The target is a DUF995 domain-containing protein from Gammaproteobacteria.

Target sequence: MFQEGQMNSTSRLYRDLFTTICTFLVITCTPLNALAKDLTGDEVAALISGNTVEAIHVSRGYKITTYYAPDGSYIQLSKGKRQQGKWHIDDNGCLCKQRGGKGGECRLIVEDGAIWKAYKIPRNMMKQRKHKRDFIKITQGNPNKL

Starting antibody Fv, heavy (H:) and light (L:) chains, each numbered sequentially from its first residue: VH: QVQLKQSDAELVKPGASVKISCKASGYNFTESILHWVKQKPEQGLDWIGYILALNDNTKYNEKFKDKVTLTADKSSSTASMHLNSLTSEDSAVYFCKRWEGDIEYWGQGTTLTVSS VL: DILMTQSHKFMSTSVGDRVSITCKASQDIENELAWYQQKPGRSPKVLIYSASTRHTGVPDRFTGSGSGTDFTLTISNVQSEDLTDYFCQQYYDALPTFGVGTKLELK

The predicted pose of the binder on its target:
Amino acid sequence: MFQEGQMNSTSRLYRDLFTTICTFLVITCTPLNALAKDLTGDEVAALISGNTVEAIHVSRGYKITTYYAPDGSYIQLSKGKRQQGKWHIDDNGCLCKQRGGKGGECRLIVEDGAIWKAYKIPRNMMKQRKHKRDFIKITQGNPNKL
Amino acid sequence: QVQLKQSDAELVKPGASVKISCKASGYNFTESILHWVKQKPEQGLDWIGYILALNDNTKYNEKFKDKVTLTADKSSSTASMHLNSLTSEDSAVYFCKRWEGDIEYWGQGTTLTVSS
Amino acid sequence: DILMTQSHKFMSTSVGDRVSITCKASQDIENELAWYQQKPGRSPKVLIYSASTRHTGVPDRFTGSGSGTDFTLTISNVQSEDLTDYFCQQYYDALPTFGVGTKLELK
Repeated sequence: MFQEGQMNSTSRLYRDLFTTICTFLVITCTPLNALAKDLTGDEVAALISGNTVEAIHVSRGYKITTYYAPDGSYIQLSKGKRQQGKWHIDDNGCLCKQRGGKGGECRLIVEDGAIWKAYKIPRNMMKQRKHKRDFIKITQGNPNKL
Repeated sequence: QVQLKQSDAELVKPGASVKISCKASGYNFTESILHWVKQKPEQGLDWIGYILALNDNTKYNEKFKDKVTLTADKSSSTASMHLNSLTSEDSAVYFCKRWEGDIEYWGQGTTLTVSS
Repeated sequence: DILMTQSHKFMSTSVGDRVSITCKASQDIENELAWYQQKPGRSPKVLIYSASTRHTGVPDRFTGSGSGTDFTLTISNVQSEDLTDYFCQQYYDALPTFGVGTKLELK
């Protein structure tokens, strides 16, 4: 039995719609893509508070699973180790995490298609933001009882 | 156990295209990022890019964006790297790699030789 | 791109010795530095990440230190199987870059 490398129905629909638009509007054939959107602090809180986020460290590839409790605590499983600490949203709307009272890391959360991306903002504001995480799955509650 | 099995060595002519595959076993292919690395003798390692199999999201090193296309086939748990318009500069060993749990896994490497 | 510089392409040592391999980043990368080992004909193997954290299964004789721009991999009690290539890698960027490597040779 040979393997078929076919697109799913949703992907085919996008391809068909995209092709039709281009054919009909030859001069202004611009695909309609979901634009990346920087989340506000309230949007970040709504996204993660009381939820479990599965993320991937994009440059190393390991999975990070974090439950963000509404009281501002978190429990995280990463690389086989459990860690806990406090989270908050800073004045710039970034998600900050502090592990055991140590200095924290703050990240800008960007909605981009079906996932969210987390970026570090370098101290030198002239440099580009650094893509650190992909949030690939958000589940209501703490189903893994972290 | 987690395994990344890459396709066999390739000998190809300049101007051709080739597909190098990396088949994953023993873990959740969809919710992982697979990285690709190029290694030429004496030139060290170059990070090519990655693909998130869940949604086919890719990120490419600018150096390779016009040379390489990364794809993933969820049904076979296979990631592929397509190289086009091959030249002798593309001759190298190509690796795939990923994390699972607390371990970083690498494929065995695929040697590509572009020869007239 | 962040340039990773390993000042010595070759270093000579003896079994049982202590050797230190250095790596310098062209900018502050905090602790987002990994060390790789690669034996001839084999895939790279991560030894250290986060500048000083040993990957699972890596012997205690391998230690990493440093932060910011200056990093060191130290091998105590060098074994014959350690006489191979070592690469540093920054992952401060989403797509990493590597040093050109240091080959550890028998003196």

Every structure and every outcome described here was computed by a model; none was measured in an experiment.

## Trial 1: positions H:33, H:104 and L:28

The starting design served as the first reference. Three replacements were made together: H: I to V at position 33, H: E to Q at position 104, and L: D to E at position 28. Predicted affinity fell sharply, and the reference stayed as it was. In the reference, H:I33 in CDR-H1 lay against target I56 and V58, H:E104 in CDR-H3 formed a salt bridge with target R60, and L:D28 in CDR-L1 formed one with target R123. The variant gave no reliable pose, so its contacts cannot be compared. One plausible factor is H:Q104, which is neutral and cannot pair ionically with R60.

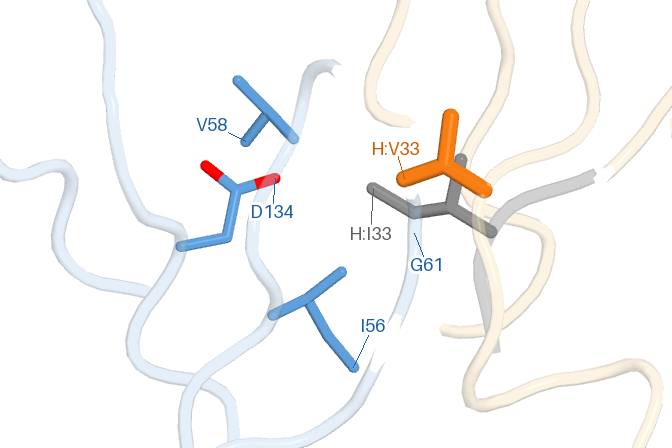
H: I to V at position 33, with the old side chain in gray, the new one in orange and target residues I56, V58, G61 and D134 in blue. These views use one predicted model apiece and draw its polar contacts as dashes; the text counts only contacts that most of the models share.

## Trial 2: positions H:52 and L:49

The replacements were H: L to R at position 52 and L: Y to W at position 49. Together they were predicted to bind far worse than the reference, which was kept. H:L52, in CDR-H2, made only light contact with target I56, D134 and I136, while L:Y49, a framework residue, rested on target K79. No dependable pose came back for the pair. Arginine's charge probably suits the neighborhood of two isoleucines poorly, although D134 is also close by and the tryptophan may have contributed.

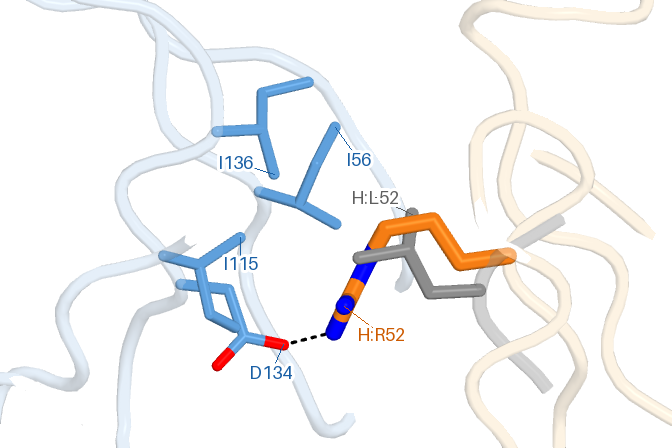
H: L to R at position 52, shown with target residues I56, I115, D134 and I136.

## Trial 3: positions H:32, H:57 and H:99

This trial combined H: S to V at position 32, H: N to I at position 57, and H: W to I at position 99. The set was predicted to destabilize the complex severely, so none of it was carried forward. H:W99, in CDR-H3, had covered target R60, G61, Y62 and K79. H:S32 only brushed target I56, and H:N57 did the same with target I115 and K117. The variant's pose was too uncertain to read. Isoleucine is smaller than tryptophan and has no aromatic ring, so a loss of cover over R60 and Y62 is a likely contributor, though not an isolated one.

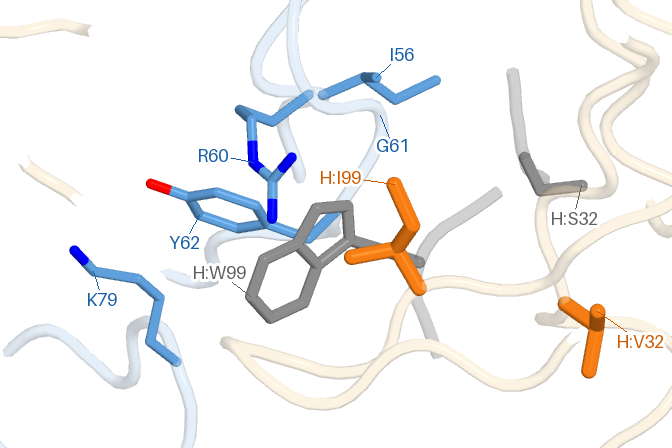
H: W to I at position 99 and H: S to V at position 32, shown with target residues I56, R60, G61, Y62 and K79.

## Trial 4: positions H:31, L:93 and L:94

Here the replacements were H: E to M at position 31, L: D to P at position 93, and L: A to G at position 94. Against the reference, the model gave a large predicted loss, and the edits were dropped. H:E31, in CDR-H1, had a salt bridge with target K63 and lay against target I136, but it also sat near the like charge of target E54. In CDR-L3, L:D93 paired with target K130 and L:A94 touched target H131. With no trustworthy variant pose, the cause stays open; the removal of two acids that had faced target lysines is a reasonable suspect.

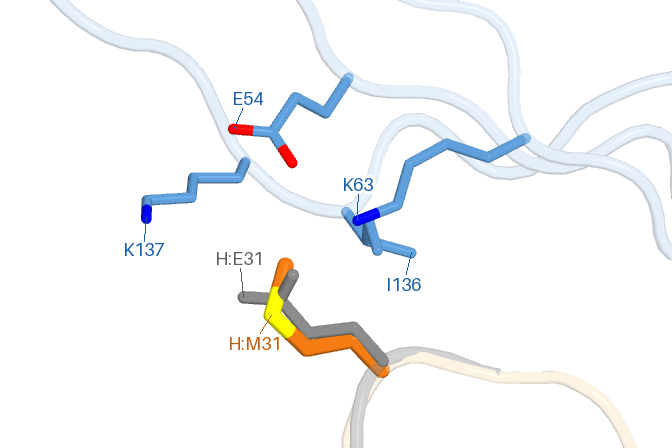
H: E to M at position 31, with the variant laid onto the earlier design's pose, near target residues E54, K63, I136 and K137.

## Trial 5: positions H:55, H:102 and L:91

The replacements were H: N to Q at position 55, H: D to S at position 102, and L: Y to I at position 91. Predicted affinity fell far below that of the reference, which remained in place. This time the contacts could be read. H:Q55, in CDR-H2, gained a hydrogen bond to the backbone of target A114. H:S102, in CDR-H3, kept only a slight touch on target K79, where the aspartate had packed. L:I91, in CDR-L3, still covered target H57 and R60 and held its backbone hydrogen bond to S59. These changes do not explain so large a drop.

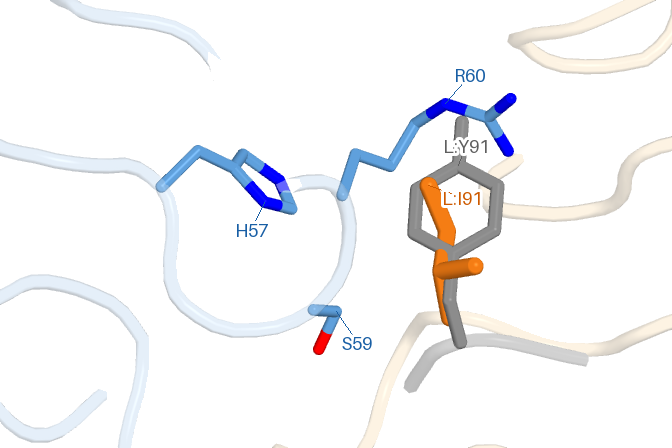
L: Y to I at position 91, shown with target residues H57, S59 and R60.

## Trial 6: positions H:53 and L:91

Position L:91 was changed again, from the reference's tyrosine: L: Y to D at position 91, alongside H: A to L at position 53. The pair was predicted to bind better, and both replacements entered the reference. H:53, in CDR-H2, had no steady target contact before or after. L:D91 kept the backbone hydrogen bond to target S59 and the contact with target R60, gave up the packing on H57, and added a salt bridge with R60. That new pairing of opposite charges may account for the gain, though the two edits were not tested apart.

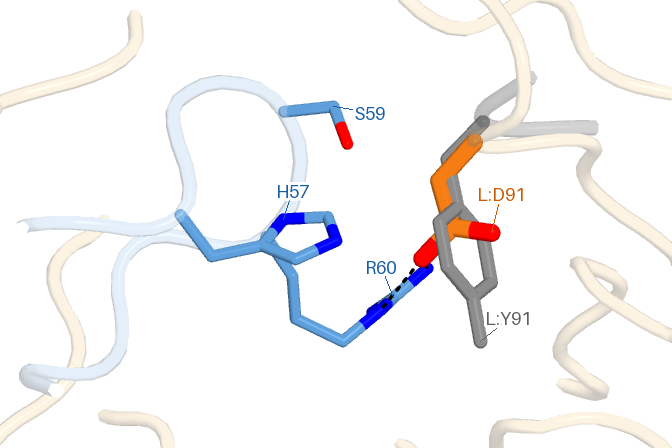
L: Y to D at position 91, shown with target residues H57, S59 and R60.

## Trial 7: positions H:35, H:57 and L:49

Three replacements were tried on the updated reference: H: H to F at position 35, H: N to Q at position 57, and L: Y to Q at position 49. The result was a plain predicted loss, and the reference did not change. H:H35, in CDR-H1, had formed a hydrogen bond to the backbone of target V58. H:F35 packed more widely, over V58, S59, R60 and G61, but lost that bond. L:Q49 touched R60 and K79 less than the tyrosine had, and H:Q57 changed little. The extra packing perhaps did not repay the lost polar contact, since phenylalanine's side chain cannot hydrogen-bond in histidine's place.

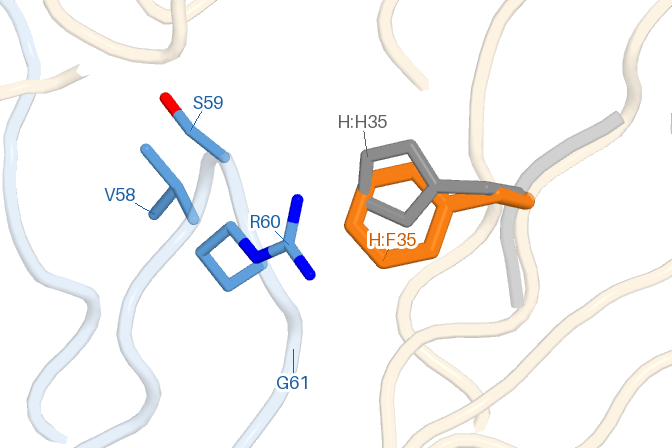
H: H to F at position 35, shown with target residues V58, S59, R60 and G61.

## Trial 8: positions H:59, H:101 and L:96

The replacements were H: K to T at position 59, H: G to D at position 101, and L: P to Q at position 96. As a set they were predicted to stabilize the complex relative to the reference, and all three were carried forward. H:K59, in CDR-H2, had hydrogen-bonded to target H131; H:T59 did so to target K117 instead. L:Q96, in CDR-L3, gained a hydrogen bond to the backbone of target S59, which proline had only brushed. H:D101 made no steady contact. Removing a positive charge near K117 and adding a polar side chain beside S59 could both have helped.

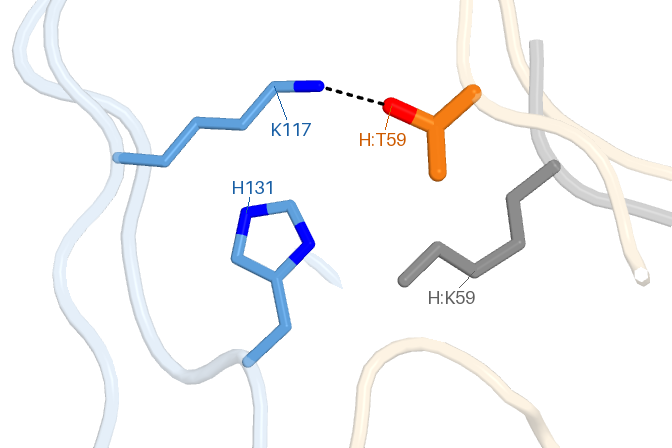
H: K to T at position 59, shown with target residues K117 and H131.

## Trial 9: positions L:34, L:49 and L:92

All three replacements were in the light chain: L: A to G at position 34, L: Y to K at position 49, and L: Y to M at position 92. Predicted affinity was essentially unchanged, so the reference was retained. L:Y92, in CDR-L3, had hydrogen-bonded to target K120 and packed on K130. L:M92 lost that hydrogen bond but packed on both lysines, and kept the backbone bond to K132. Positions 34 and 49 made only slight contacts. Methionine's packing may have offset the lost polar contact.

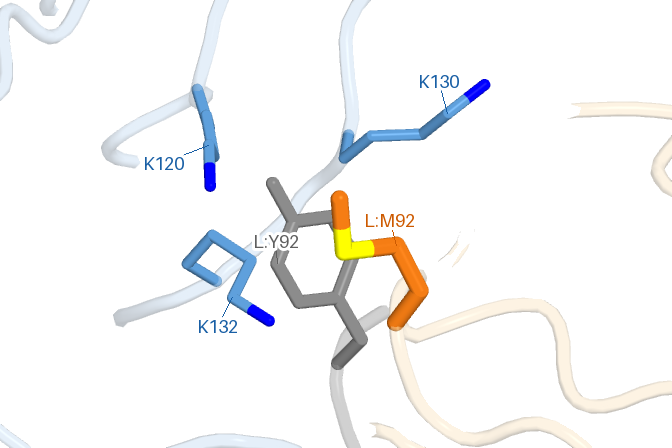
L: Y to M at position 92, shown with target residues K120, K130 and K132.

## Trial 10: positions H:31 and L:96

The replacements were H: E to Y at position 31 and L: Q to R at position 96. The pair was predicted to diminish binding greatly, and the reference was kept. H:Y31 still lay against target I136 and no longer put a like charge near target E54. L:R96 still hydrogen-bonded to target S59 and also packed on V58, while elsewhere H:H35 lost its hydrogen bond to the S59 backbone. The local contacts look adequate, so the size of the drop is unexplained; added positive charge near a strongly basic target is one possible cause.

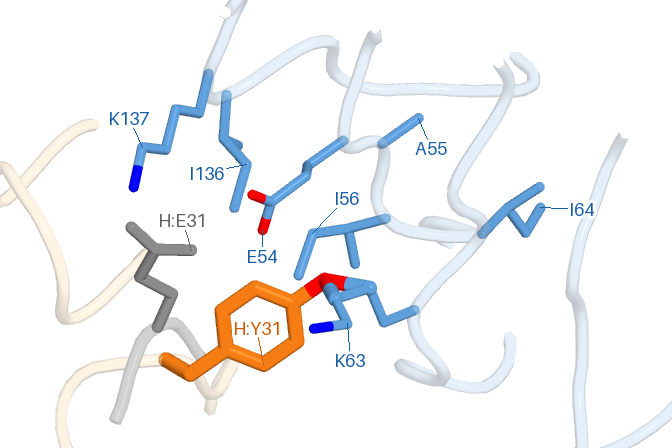
H: E to Y at position 31, shown with target residues E54, A55, I56, K63, I64, I136 and K137.

## Trial 11: positions H:104, L:50 and L:93

This set comprised H: E to W at position 104, L: S to R at position 50, and L: D to T at position 93. A large predicted loss followed, and the reference stood. H:E104 had its salt bridge with target R60, L:S50 in CDR-L2 hydrogen-bonded to target K79, and L:D93 packed on target K130 and hydrogen-bonded to the backbone of H131. The variant's placement was not reliable. Two acids were lost and an arginine was introduced near a target lysine, which is unfavorable on charge grounds.

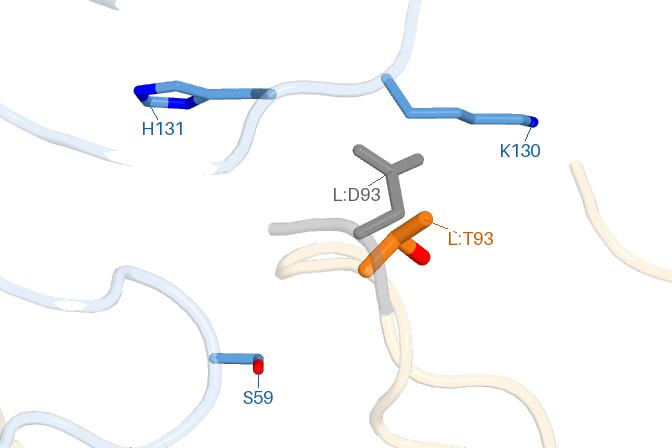
L: D to T at position 93, shown with target residues S59, K130 and H131.

## Trial 12: positions H:50, H:57 and L:49

The replacements were H: Y to D at position 50, H: N to S at position 57, and L: Y to Q at position 49. The variant was predicted to bind much worse than the reference, and nothing was adopted. H:Y50, in CDR-H2, had packed on target V58 and H131 and hydrogen-bonded to target D134. H:D50 kept only a faint touch on V58. H:S57 lost the packing on target I115, and L:Q49 differed little from tyrosine. A likely contributor is H:D50, which swaps an aromatic ring for a small acid in an area that includes the acidic D134.

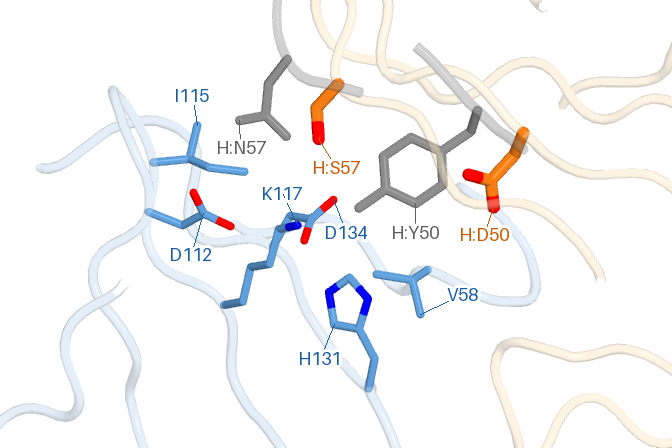
H: Y to D at position 50 and H: N to S at position 57, shown with target residues V58, D112, I115, K117, H131 and D134.

## Trial 13: positions L:32, L:49 and L:92

The replacements were L: E to D at position 32, L: Y to W at position 49, and L: Y to N at position 92. No clear predicted change resulted, and the reference was left alone. L:D32, in CDR-L1, preserved the salt bridge with target K132 but lost a hydrogen bond to H57. L:W49 packed more fully on target R60, Y62 and K79. L:N92 hydrogen-bonded to K130 where tyrosine had bonded to K120. Gains and losses seem roughly to cancel, with the acidic charge at position 32 maintained.

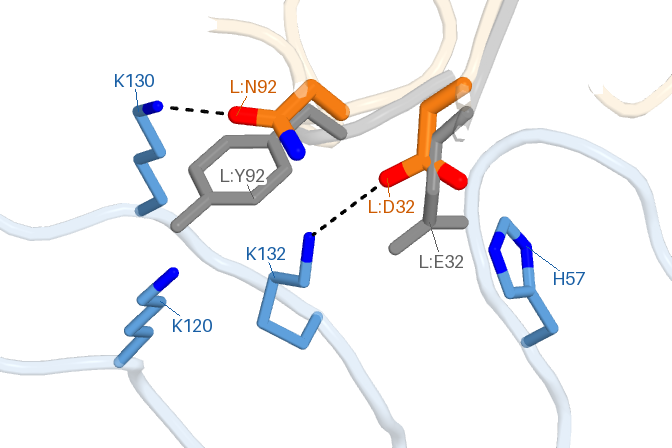
L: Y to N at position 92 and L: E to D at position 32, shown with target residues H57, K120, K130 and K132.

## Trial 14: positions H:52, H:59 and L:55

The replacements were H: L to F at position 52, H: T to K at position 59, and L: H to A at position 55. Predicted affinity dropped steeply relative to the reference, which was retained. H:L52 had packed on target I115 and D134, and H:T59 had hydrogen-bonded to K117; L:H55 had no steady contact. No clear pose emerged. The restored lysine again put positive charge near K117, but the starting design had carried it too, so the bulkier phenylalanine may also matter.

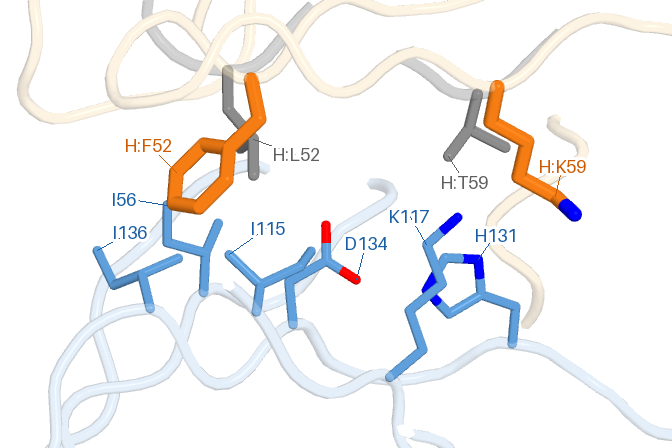
H: L to F at position 52 and H: T to K at position 59, with the variant laid onto the earlier design's pose, near target residues I56, I115, K117, H131, D134 and I136.

## Trial 15: positions H:32, H:58 and L:30

The replacements were H: S to G at position 32, H: T to D at position 58, and L: E to D at position 30. The set was predicted to boost binding over the reference, and all three were adopted. H:G32 touched target I56 as lightly as serine had. H:D58, in CDR-H2, moved from a slight contact with target K117 to one with T10. L:D30, in CDR-L1, lost a salt bridge with K120 and remained near the like charge of E105. These contacts do not explain the gain; the extra acid at H:58 may suit the target's overall positive charge.

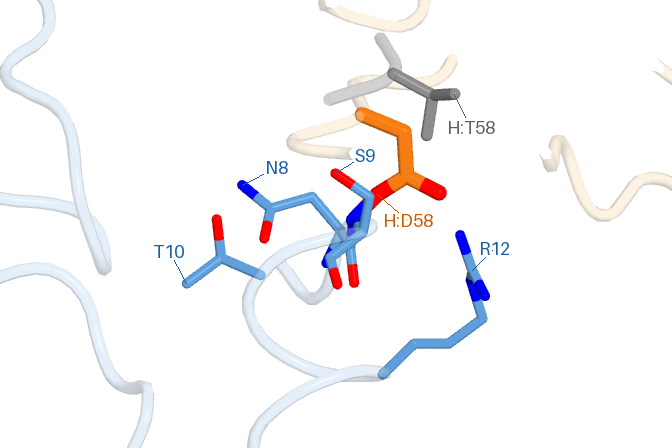
H: T to D at position 58, shown with target residues N8, S9, T10 and R12.

## The best design and what this target wants

The reference after trial 15 was the overall best, predicted to bind far better than the starting design. It carried H:L53, H:T59, H:D101, H:G32, H:D58, L:D91, L:Q96 and L:D30.

Final sequence: VH: QVQLKQSDAELVKPGASVKISCKASGYNFTEGILHWVKQKPEQGLDWIGYILLLNDNDTYNEKFKDKVTLTADKSSSTASMHLNSLTSEDSAVYFCKRWEDDIEYWGQGTTLTVSS VL: DILMTQSHKFMSTSVGDRVSITCKASQDIDNELAWYQQKPGRSPKVLIYSASTRHTGVPDRFTGSGSGTDFTLTISNVQSEDLTDYFCQQDYDALQTFGVGTKLELK

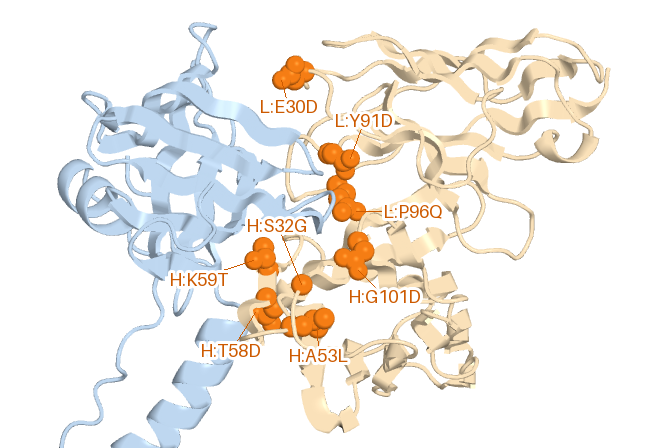
The whole final complex, with the target in pale blue, the binder in pale orange and the side chains that differ from the start as orange spheres.

The predictions favor a binder that meets a basic surface with well-placed acids. H:E104 and L:D91 both pair with target R60, and L:E32 pairs with K132, where aspartate also served. Replacing H:E104 or L:D93 accompanied large losses each time, as did replacing H:E31, but always with other edits.

Around target V58, I115 and Y62, the predictions favor keeping H:I33, H:Y50, H:L52 and H:W99. Arginine or phenylalanine at H:52, and aspartate at H:50, appeared only in much weaker variants. Small polar contacts matter too: H:H35 with the V58 backbone, H:T59 with K117, and L:Q96 with the S59 backbone. L:92 looks more tolerant, since methionine and asparagine both left the prediction about level.

What to avoid, on this evidence, is added positive charge near the target's lysines and R60, and the loss of large aromatic side chains from the heavy-chain center. Because every trial combined edits, these remain leads for single-replacement tests rather than settled rules.